# Designing a nanobody against a *Clytia hemisphaerica* protein

The target is the transposase helix-turn-helix domain-containing protein of *Clytia hemisphaerica*.

Target sequence: MTLKEKTPSSPSKAKYRKQCLTLTEQLKQAQEKISKLETELAKKENLLKEERKKNIKNLSTIYDLQATEINYETLTLTQPNEKAIEYLCGIDLEKFNLIFDCIQPYTHLIPYPDNRKVTKFSLETQLLVTLTICRHGMDQKLMAFILNSSPSTVSRIFNAWVIFLQANRTITMRFRRCIIVQI

Starting nanobody binder, numbered sequentially along the chain: EVQLVESGGGLVQPGGSLRLSCAASGRTDNIFFMGWYRQAPGKGRELVAGILVKSGRIGYADSVKGRFTISRDNAKNTLYLQMNSLRPEDTAVYYCAFLKDFVVGFDDGGLAYWGQGTLVTVSS

Co-folded model of the target and the binder:
Amino acid sequence: MTLKEKTPSSPSKAKYRKQCLTLTEQLKQAQEKISKLETELAKKENLLKEERKKNIKNLSTIYDLQATEINYETLTLTQPNEKAIEYLCGIDLEKFNLIFDCIQPYTHLIPYPDNRKVTKFSLETQLLVTLTICRHGMDQKLMAFILNSSPSTVSRIFNAWVIFLQANRTITMRFRRCIIVQI
Amino acid sequence: EVQLVESGGGLVQPGGSLRLSCAASGRTDNIFFMGWYRQAPGKGRELVAGILVKSGRIGYADSVKGRFTISRDNAKNTLYLQMNSLRPEDTAVYYCAFLKDFVVGFDDGGLAYWGQGTLVTVSS
């Protein structure tokens, strides 16, 4: 029983059939590699999704713990509460923002002791802290306790900002429209 | 409206102990901070110890850390200050203060309720 004889086909037909078999095998191997990579990608995507869920839960827990205390960063930057800002500093949110806009080009001139900038708190929070101390006579150690900070940090903020706000009220014509009660 | 009455002050020898009480009457459901201040003769009023009501976080002045303990009894609406290892420099009028929650709501009565004070004298 002989299985080997075909009429001799042209060399191009035999070569073409061999190329097709090789390409078919290469395609099969590529498809298997793609399937394996897709499986690995799906596993990594699921792990990333679970890590993101954990991070969201952790952030929610941190926010809930922080929400049991006054958070000046939340009041001025992300979710301003007009009523709370009015109570803390004696001016509404619109006036607070106007004052901040007036002083913002000059904030590099804030005279922090030893030229060491306070970076723990935003400039909006530093303004709010200063105005709150001025309006309510709030003791700086209490403010530090509320902010979970040091009295030294609060003192650096208050002393520098009082000088800065007084100087800008007196020196720059732009601050005449931002009425600030003398401290 | 909240009224605060301090008691438990007196004369004590150095190294002795006293327990101050602050009885609160009236509505306290909007208080975020409860604390003790003191004022020595010729000096300003200073924060000694405090509690943030919601979190329960407690803080002390460095000068009293390890010697004083602040606590509260919610059922009796009373704030306490246990003062141990008393020193002559602890001599002052001690005041209880409750601060209103800024964020929830704020009325016309200012930020804080104060007691009348109780005198503590530490002398040999």
């Amino acid at each position: 029983m002989t299985l080997k004889e075909k009429t001799p086909s042209s060399p191009s037909k035999a070569k073409y059939r061999k190329q097709c078999l090789t390409l078919t095998e290469q395609l099969k191997q590529a498809q298997e590699k793609i399937s394996k990579l897709e499986t690995e990608l799906a596993k990594k995507e699921n792990l990333l999704k679970e890590e993101r869920k954990k991070n969201i839960k952790n952030l929610s827990t941190i926010y809930d713990l922080q929400a049991t205390e006054i958070n000046y960063e939340t009041l001025t930057l992300t979710q301003p509460n007009e009523k709370a800002i009015e109570y803390l500093c004696g001016i509404d949110l619109e006036k607070f923002n106007l004052i901040f806009d007036c002083i913002q080009p000059y904030t590099h001139l804030i005279p922090y002791p030893d030229n060491r900038k306070v970076t723990k708190f935003s400039l909006e929070t530093q303004l709010l802290v200063t105005l709150t101390i001025c309006r309510h006579g709030m003791d700086q150690k209490l403010m530090a306790f509320i902010l979970n900070s040091s009295p030294s940090t609060v003192s650096r903020i208050f002393n520098a900002w009082v000088i800065f706000l007084q100087a800008n009220r007196t020196i720059t014509m732009r601050f005449r429209r931002c009425i600030i009660v003398q401290i | 409206e909240v009224q605060l009455v301090e008691s438990g002050g007196g004369l004590v020898q150095p190294g002795g102990s006293l327990r101050l009480s602050c009885a609160a009457s009236g509505r306290t459901d909007n208080i975020f901070f409860m604390g003790w201040y003191r004022q020595a003769p010729g000096k300003g009023r200073e924060l000694v110890a405090g509690i943030l009501v919601k979190s329960g976080r407690i803080g002390y002045a460095d000068s009293v850390k390890g010697r004083f303990t602040i606590s509260r009894d919610n059922a009796k609406n009373t704030l306490y200050l246990q003062m141990n290892s008393l020193r002559p420099e602890d001599t002052a009028v001690y005041y209880c203060a409750f601060l209103k929650d800024f964020v929830v709501g704020f009325d016309d009565g200012g930020l804080a309720y104060w007691g009348q004070g109780t005198l503590v004298t530490v002398s040999s």

Every structure and effect described here comes from computational prediction, not measurement.

## Trial 1

The binder mutations are phenylalanine 32 to serine in CDR1 and leucine 99 to phenylalanine in CDR3. The original residues rest against target Ile146 and Leu142, respectively. Predicted binding is greatly impaired relative to the starting design, which remains the reference. The variant has no reliable pose, so lost hydrophobic surface at 32 and crowding at 99 are only possible explanations.

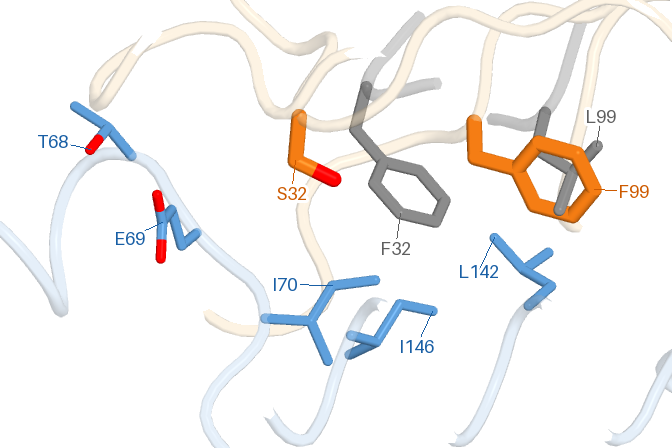
Positions 32 and 99 change to serine and phenylalanine near target Ile146 and Leu142, with old side chains gray, new ones orange and target residues blue. Each close-up shows one of several predicted models, with close polar atoms joined by dashes; the text follows the consensus of the predictions, so the two can differ.

## Trial 2

This trial changes phenylalanine 33 to tyrosine, leucine 52 to valine and arginine 57 to glutamine. All three pack against target Phe145. Phe33 also touches target Leu142, while Arg57 reaches target Asn148 and hydrogen-bonds to the Phe145 backbone. The variant is predicted to bind much more loosely and is dropped. It cannot be placed with confidence, perhaps because so much changes around one aromatic ring.

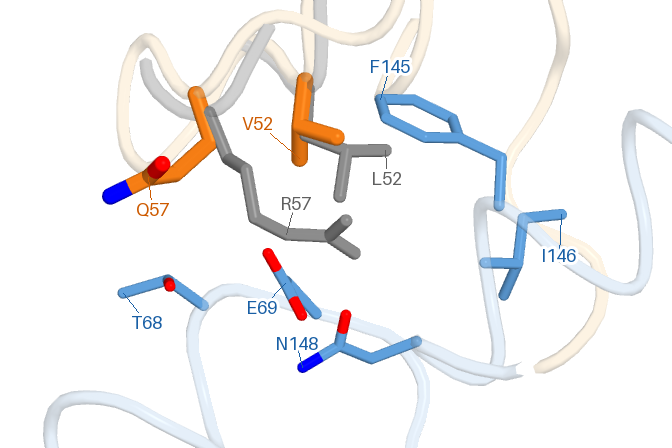
The Gln57 and Val52 mutations are overlaid on the reference pose near target Phe145, Ile146 and Asn148.

## Trial 3

In CDR2, the mutations are isoleucine 51 to arginine and serine 55 to tyrosine. Ile51 grazes target Phe145, and Ser55 has no consistent partner. Predicted affinity falls sharply, so the reference stands. No dependable pose emerges. Position 51 usually faces into a nanobody's core, where a charge could disturb the fold.

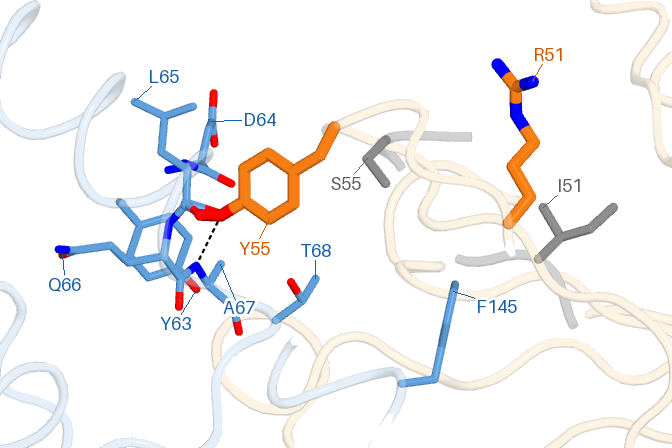
The Tyr55 and Arg51 mutations appear with target residues Tyr63 to Thr68 and Phe145.

## Trial 4

Here the binder changes phenylalanine 33 to valine and valine 104 to threonine. Phe33 lies against target Leu142 and Phe145, while Val104 makes no lasting contact. The mutations should make binding tighter, according to the prediction, and the variant becomes the reference. Val33 retains only Phe145, Thr104 remains free, and binder Leu111 gains target Met138. A smaller residue at 33 may let the surfaces settle together, though neither mutation is tested alone.

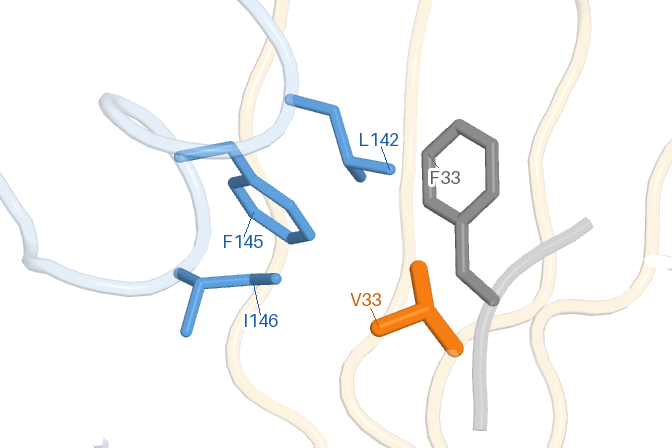
The Val33 mutation is shown beside target Leu142, Phe145 and Ile146.

## Trial 5

The mutations are valine 53 to alanine and arginine 57 to alanine. Val53 has no regular target contact. Arg57 packs against target Phe145 and Asn148 and hydrogen-bonds to the backbone of Phe145 and Ile146. The modelled variant engages the target far less strongly than the reference and is discarded. Its pose is uncertain, but losing arginine is the likelier cause, since alanine offers neither its reach nor its hydrogen-bond donors.

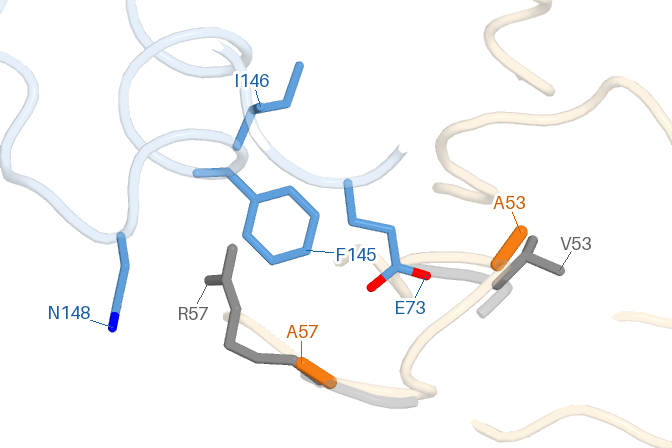
The Ala57 and Ala53 mutations are superimposed on the reference pose near target Phe145, Ile146 and Asn148.

## Trial 6

This trial combines phenylalanine 32 to leucine, serine 55 to valine and valine 103 to methionine. Phe32 contacts target Tyr72 and Ile146, Ser55 is free, and Val103 skims target Asn81, Lys83 and Ala84. Predicted binding is impaired, and the reference stays.

The binder shifts. Met103 meets target Leu75 and forms a backbone hydrogen bond with Asn81, while Leu32 and Val55 only brush target Thr68 and Leu65, respectively. Binder Phe102 loses Leu75. The gains at 103 apparently do not repay the lost aromatic packing.

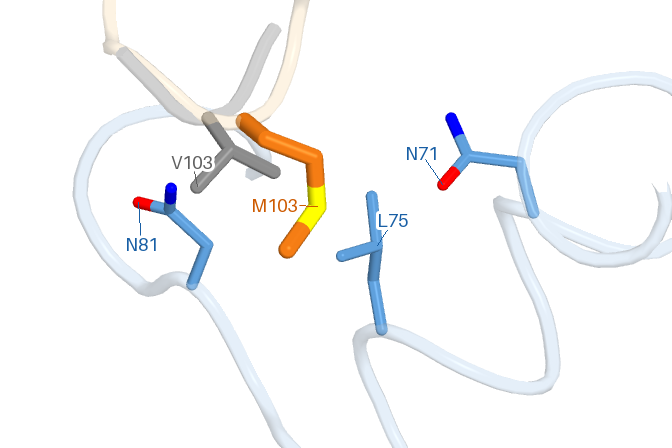
The Met103 mutation appears near target Asn71, Leu75 and Asn81, with the old binder overlaid on the new pose.

## Trial 7

The mutations are glycine 50 to alanine and isoleucine 58 to threonine, both at the fringe of target Phe145. The binder is predicted to bind tighter and becomes the reference.

Ala50 now packs against the ring, suggesting that its methyl group fills a small gap, while Thr58 stays peripheral. Binder Tyr37 gains target Asp139. The improvement comes even though binder Glu46 loses a salt bridge to target Lys141 and binder Phe102 leaves target Leu75.

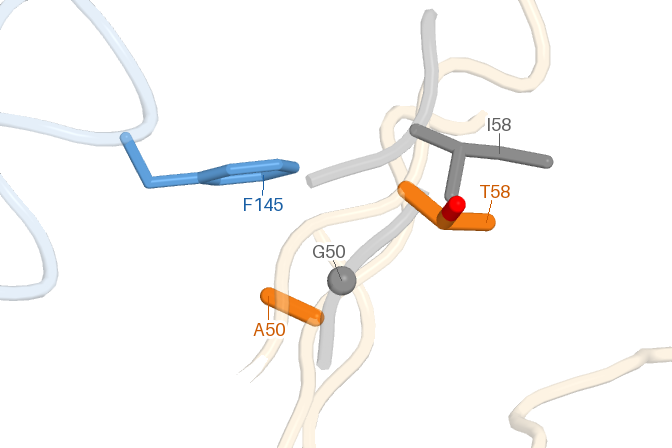
The Ala50 and Thr58 mutations are shown with target Phe145.

## Trial 8

This trial changes alanine 50 to glycine, valine 103 to threonine and phenylalanine 106 to isoleucine. Ala50 rests on target Phe145, Val103 grazes target Leu75, Asn81 and Lys83, and Phe106 meets target Tyr87. Predicted affinity is essentially flat, so the reference is retained.

Gly50 loosens contact with Phe145, Thr103 reaches target Ile70, and Ile106 keeps Tyr87. The binder's Glu46 salt bridge and Phe102 contact with Leu75 return, but its Leu99 leaves target Leu142. Gains and losses may cancel.

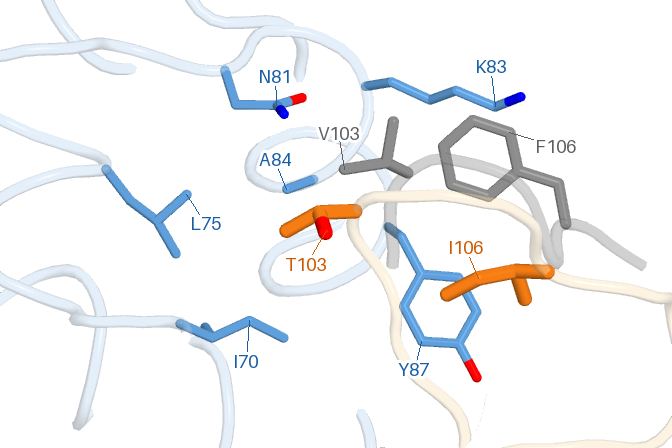
The Thr103 and Ile106 mutations appear among target Ile70, Leu75, Lys83 and Tyr87.

## Trial 9

The mutations are phenylalanine 32 to isoleucine and phenylalanine 102 to isoleucine. Phe32 packs against target Ile146, and Phe102 against target Tyr87 and Leu88. The pair is expected to weaken binding and is not kept. Both isoleucines touch target Ile70, and Ile102 keeps Leu88, but their contacts with Ile146 and Tyr87 disappear. Hydrophobicity alone seems insufficient here, and shape probably matters too.

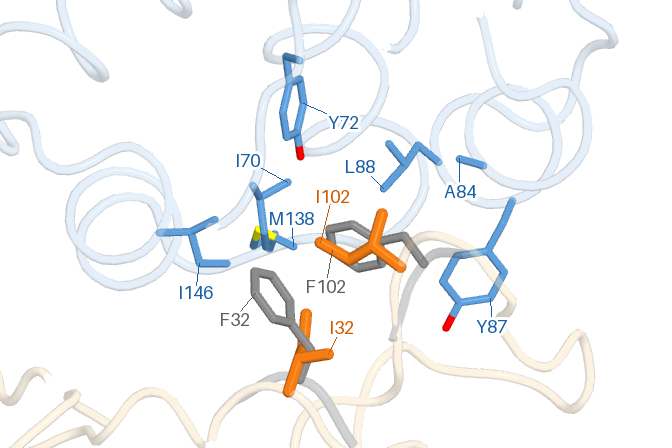
The Ile102 and Ile32 mutations are shown near target Ile70, Tyr87, Leu88 and Ile146.

## Trial 10

Within CDR3, this trial changes aspartate 101 to asparagine, phenylalanine 106 to isoleucine and alanine 112 to serine. Only Phe106 has a steady partner, target Tyr87. In the model, the variant engages the target more strongly, making it the new reference.

Ile106 touches target Lys83 as well as Tyr87, and binder Phe32 gains target Thr68. Asn101 and Ser112 remain out of contact but may influence the loop's shape. Ile106 also appeared in the neutral trial 8, so the benefit belongs to the combination.

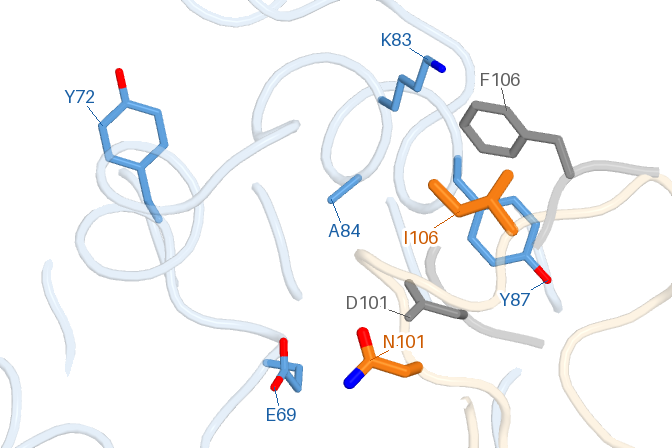
The Ile106 and Asn101 mutations appear with target Glu69, Tyr72, Lys83 and Tyr87.

## Trial 11

The mutations are phenylalanine 32 to threonine, phenylalanine 102 to serine and glycine 110 to tryptophan. Phe32 covers target Ala67, Thr68, Glu69 and Ile146, and Phe102 covers target Ile70, Tyr87 and Leu88. Gly110 makes a backbone hydrogen bond with Tyr87. Predicted binding is severely impaired, leaving the reference in place.

In a shifted pose, Trp110 packs against target Leu88, His136 and Met138. Thr32 disengages, Ser102 scarcely reaches Tyr87, and binder Ile106 and Leu111 both lose that ring. The tryptophan may displace the loop while the small polar residues give up packing.

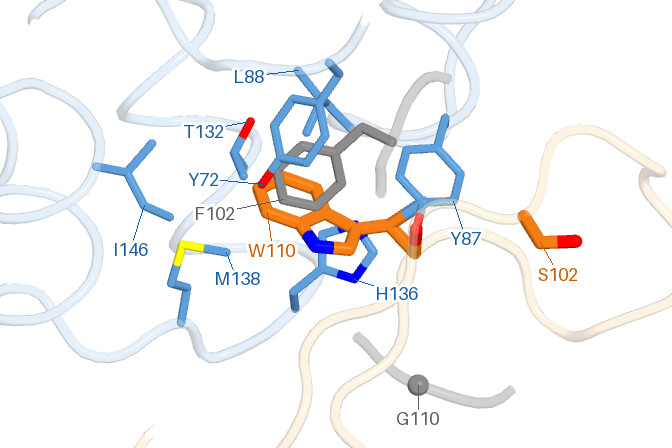
The Trp110 and Ser102 mutations appear near target Tyr87, Leu88, His136 and Met138, with the old binder overlaid on the new pose.

## Trial 12

Here the binder changes lysine 100 to leucine and leucine 111 to glutamine. Lys100 brushes target Tyr87, while Leu111 sits against target Tyr87, His136 and Met138. The variant is predicted to bind far more loosely and is set aside. The pose moves, neither new residue holds a contact, and binder Phe32, Leu99 and Ile106 each lose packing. Polar glutamine probably suits this largely nonpolar patch poorly.

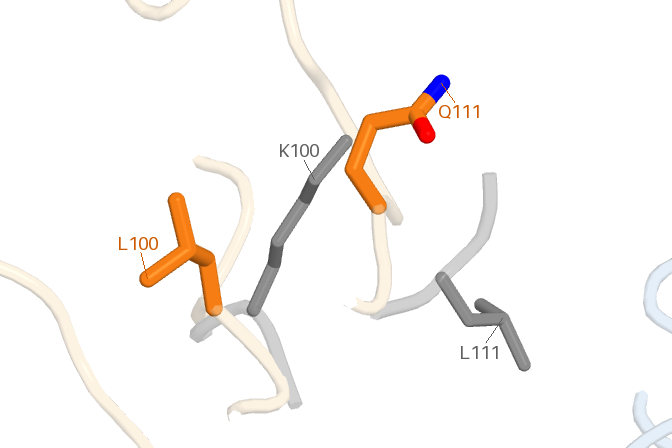
The Gln111 and Leu100 mutations are shown with the old binder overlaid on the new pose and no target residue near enough to draw.

## Trial 13

This trial combines lysine 54 to tyrosine, threonine 58 to isoleucine and leucine 111 to aspartate. Lys54 is free, Thr58 grazes target Phe145, and Leu111 occupies the target's Tyr87, His136 and Met138 patch. Computed affinity drops steeply, and the reference holds.

Contacts at 54 and 58 are unchanged. Asp111 hydrogen-bonds to His136 and makes a backbone hydrogen bond with Tyr87, but the binder shifts and loses packing at Phe32, Val33 and Leu99. The new bonds may not offset the cost of stripping water from a charged group.

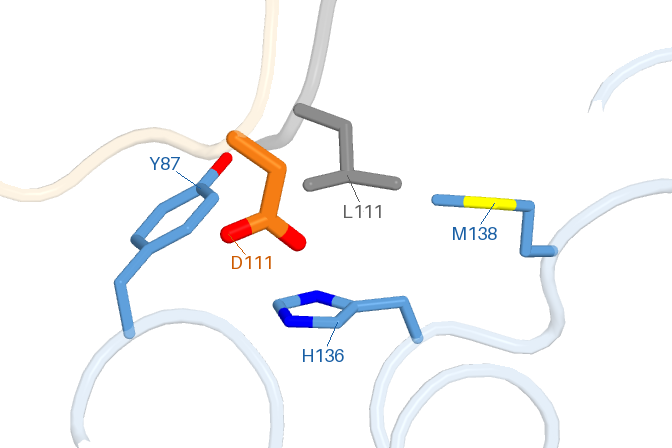
The Asp111 mutation is shown with target Tyr87, His136 and Met138.

## Trial 14

The mutations are phenylalanine 102 to isoleucine and leucine 111 to tyrosine. Both original residues touch target Tyr87, with Phe102 also on target Ile70 and Leu88, and Leu111 on target His136 and Met138. The model expects much weaker binding, so neither is adopted.

Ile102 trades Tyr87 for target Ala84, while Tyr111 keeps leucine's partners. Binder Phe32 gains Ile70, but binder Arg57 loses its bond to the target Ile146 backbone and binder Leu99 leaves target Leu142. Altered shapes in CDR3 may unsettle distant contacts.

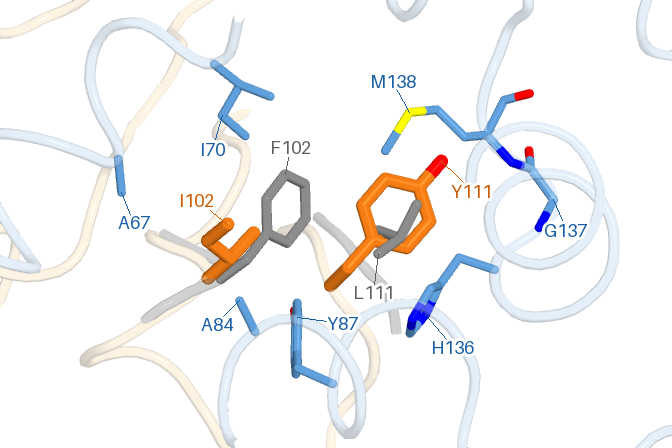
The Ile102 and Tyr111 mutations appear near target Ile70, Tyr87, His136 and Met138, with the old binder overlaid on the new pose.

## Trial 15

This trial changes phenylalanine 102 to tryptophan, aspartate 107 to glutamate and leucine 111 to isoleucine. Phe102 and Leu111 pack as just described, and Asp107 lightly touches target Tyr87. The variant is predicted to engage the target less strongly and is not retained.

Trp102 adds target Tyr72 and Ile146, but Glu107 disengages, Ile111 loses target Met138, and binder Leu99 loses target Leu142. The larger ring's extra reach apparently fails to compensate.

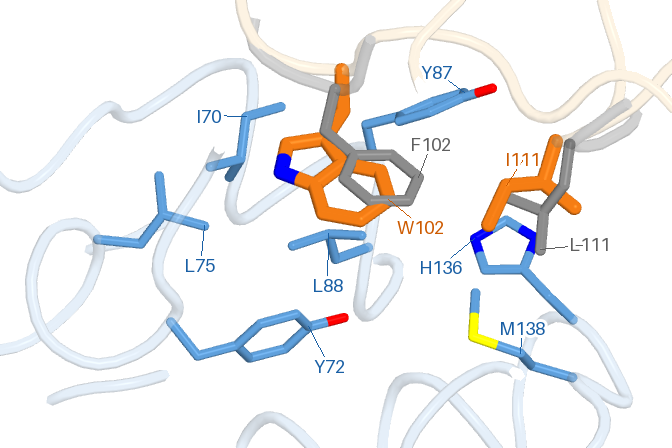
The Trp102 and Ile111 mutations are shown among target Tyr72, Tyr87, Leu88, His136 and Met138.

## Trial 16

The mutations are phenylalanine 32 to tyrosine, leucine 52 to phenylalanine and valine 103 to isoleucine. Phe32 lies against target Ala67 to Glu69 and Ile146, Leu52 meets target Phe145, and Val103 skims target Leu75, Gln79 and Ala84. Predicted binding is impaired, and the reference is unchanged.

Phe52 adds Ile146, but Tyr32 only grazes target Thr68 and Ile70, and Ile103 just reaches target Asn81. Binder Ile106 loses target Lys83. Tyrosine's hydroxyl may be hard to accommodate, or Phe52 may compete for Ile146.

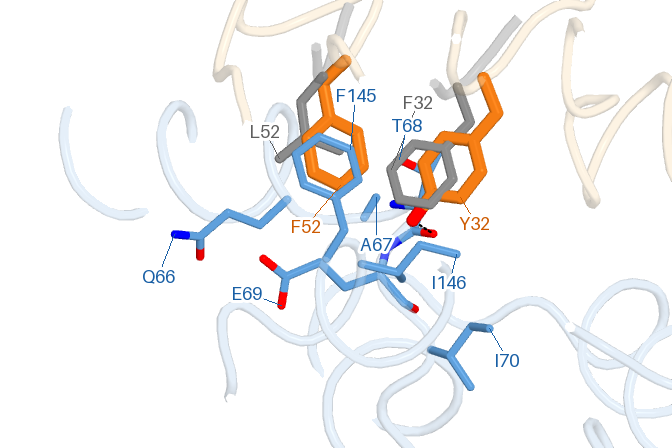
The Tyr32 and Phe52 mutations appear with target Thr68, Ile70, Phe145 and Ile146.

## Trial 17

Here the binder changes phenylalanine 32 to histidine and alanine 50 to arginine. Phe32 spans target Ala67 to Glu69 and Ile146, and Ala50 abuts target Phe145. The variant is expected to bind much more loosely and is dropped. No trustworthy pose is available, but arginine may overfill a site that accepts glycine or alanine, and histidine offers a smaller, more polar ring.

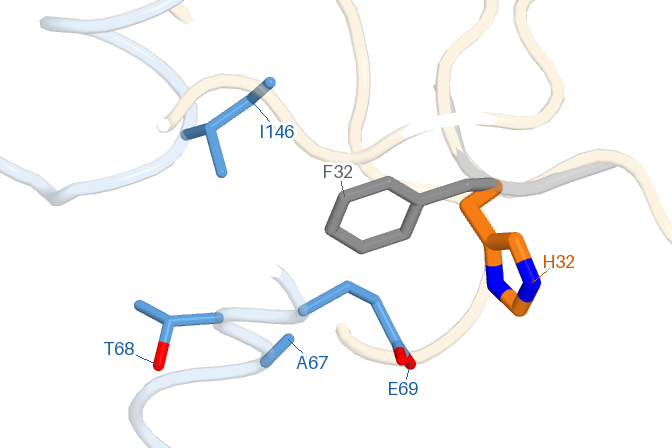
The His32 mutation is overlaid on the reference pose near target Ala67, Thr68, Glu69 and Ile146.

## Trial 18

This trial combines arginine 57 to lysine, glycine 59 to arginine and asparagine 101 to arginine. Arg57 packs against target Phe145 and Asn148 and hydrogen-bonds to Asn148 and the backbone of Phe145 and Ile146. Gly59 grazes Phe145, and Asn101 is free. Predicted affinity falls greatly, so the reference remains.

The model finds no convincing pose. Lysine keeps the charge but lacks arginine's flat array of donors, and the added arginines could also crowd the interface.

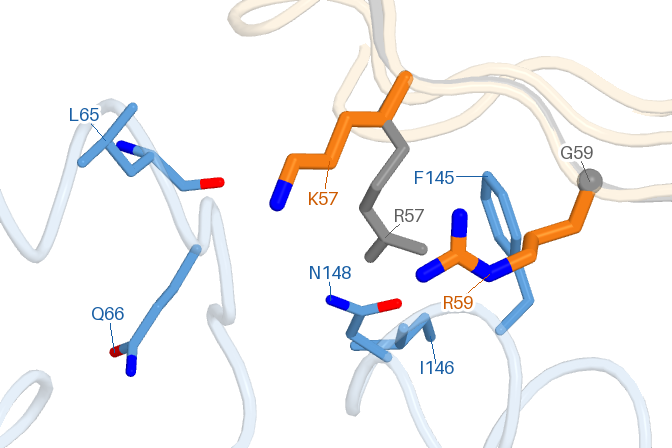
The Lys57 and Arg59 mutations are superimposed on the reference pose near target Phe145, Ile146 and Asn148.

## The best design

The best design is that of trial 10, carrying Val33, Ala50, Thr58, Asn101, Thr104, Ile106 and Ser112. It is predicted to bind far better than the starting nanobody, although confidence in its interface is moderate.

Final sequence: EVQLVESGGGLVQPGGSLRLSCAASGRTDNIFVMGWYRQAPGKGRELVAAILVKSGRTGYADSVKGRFTISRDNAKNTLYLQMNSLRPEDTAVYYCAFLKNFVTGIDDGGLSYWGQGTLVTVSS

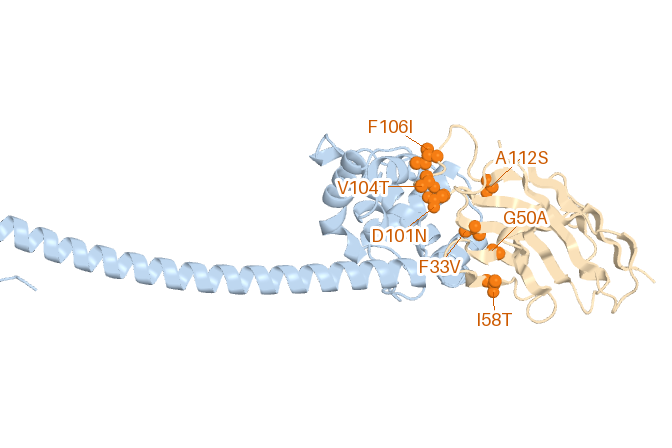
The final complex shows the target in pale blue, the binder in pale orange and the side chains that differ from the start as orange spheres.

## What this target wants

The predictions favor close, mostly nonpolar packing on two helical patches. Because mutations were always combined, preferences at single positions remain inferences.

Around target Leu142, Phe145 and Ile146, the favored binder has compact Val33 and Ala50 alongside Leu47, Leu52 and Leu99. Phe32 bridges from Ile146 to the target loop at Ala67 to Glu69. Arg57 supplies hydrogen bonds to the target backbone and Asn148, and no variant lacking it yields a reliable pose.

Around target Tyr87, the predictions favor binder Phe102 reaching Ile70 and Leu88, a hydrophobic residue such as Ile106 beside Lys83, Gly110 with its backbone hydrogen bond, and Leu111 against His136 and Met138.

They argue against replacing binder Phe32, Arg57, Phe102 or Leu111, even with similar residues, and against bulk at 50 or 110. Neutral polar residues are tolerated at the peripheral binder positions 58, 101, 104 and 112. A new local contact is worth little when it comes at the expense of packing elsewhere.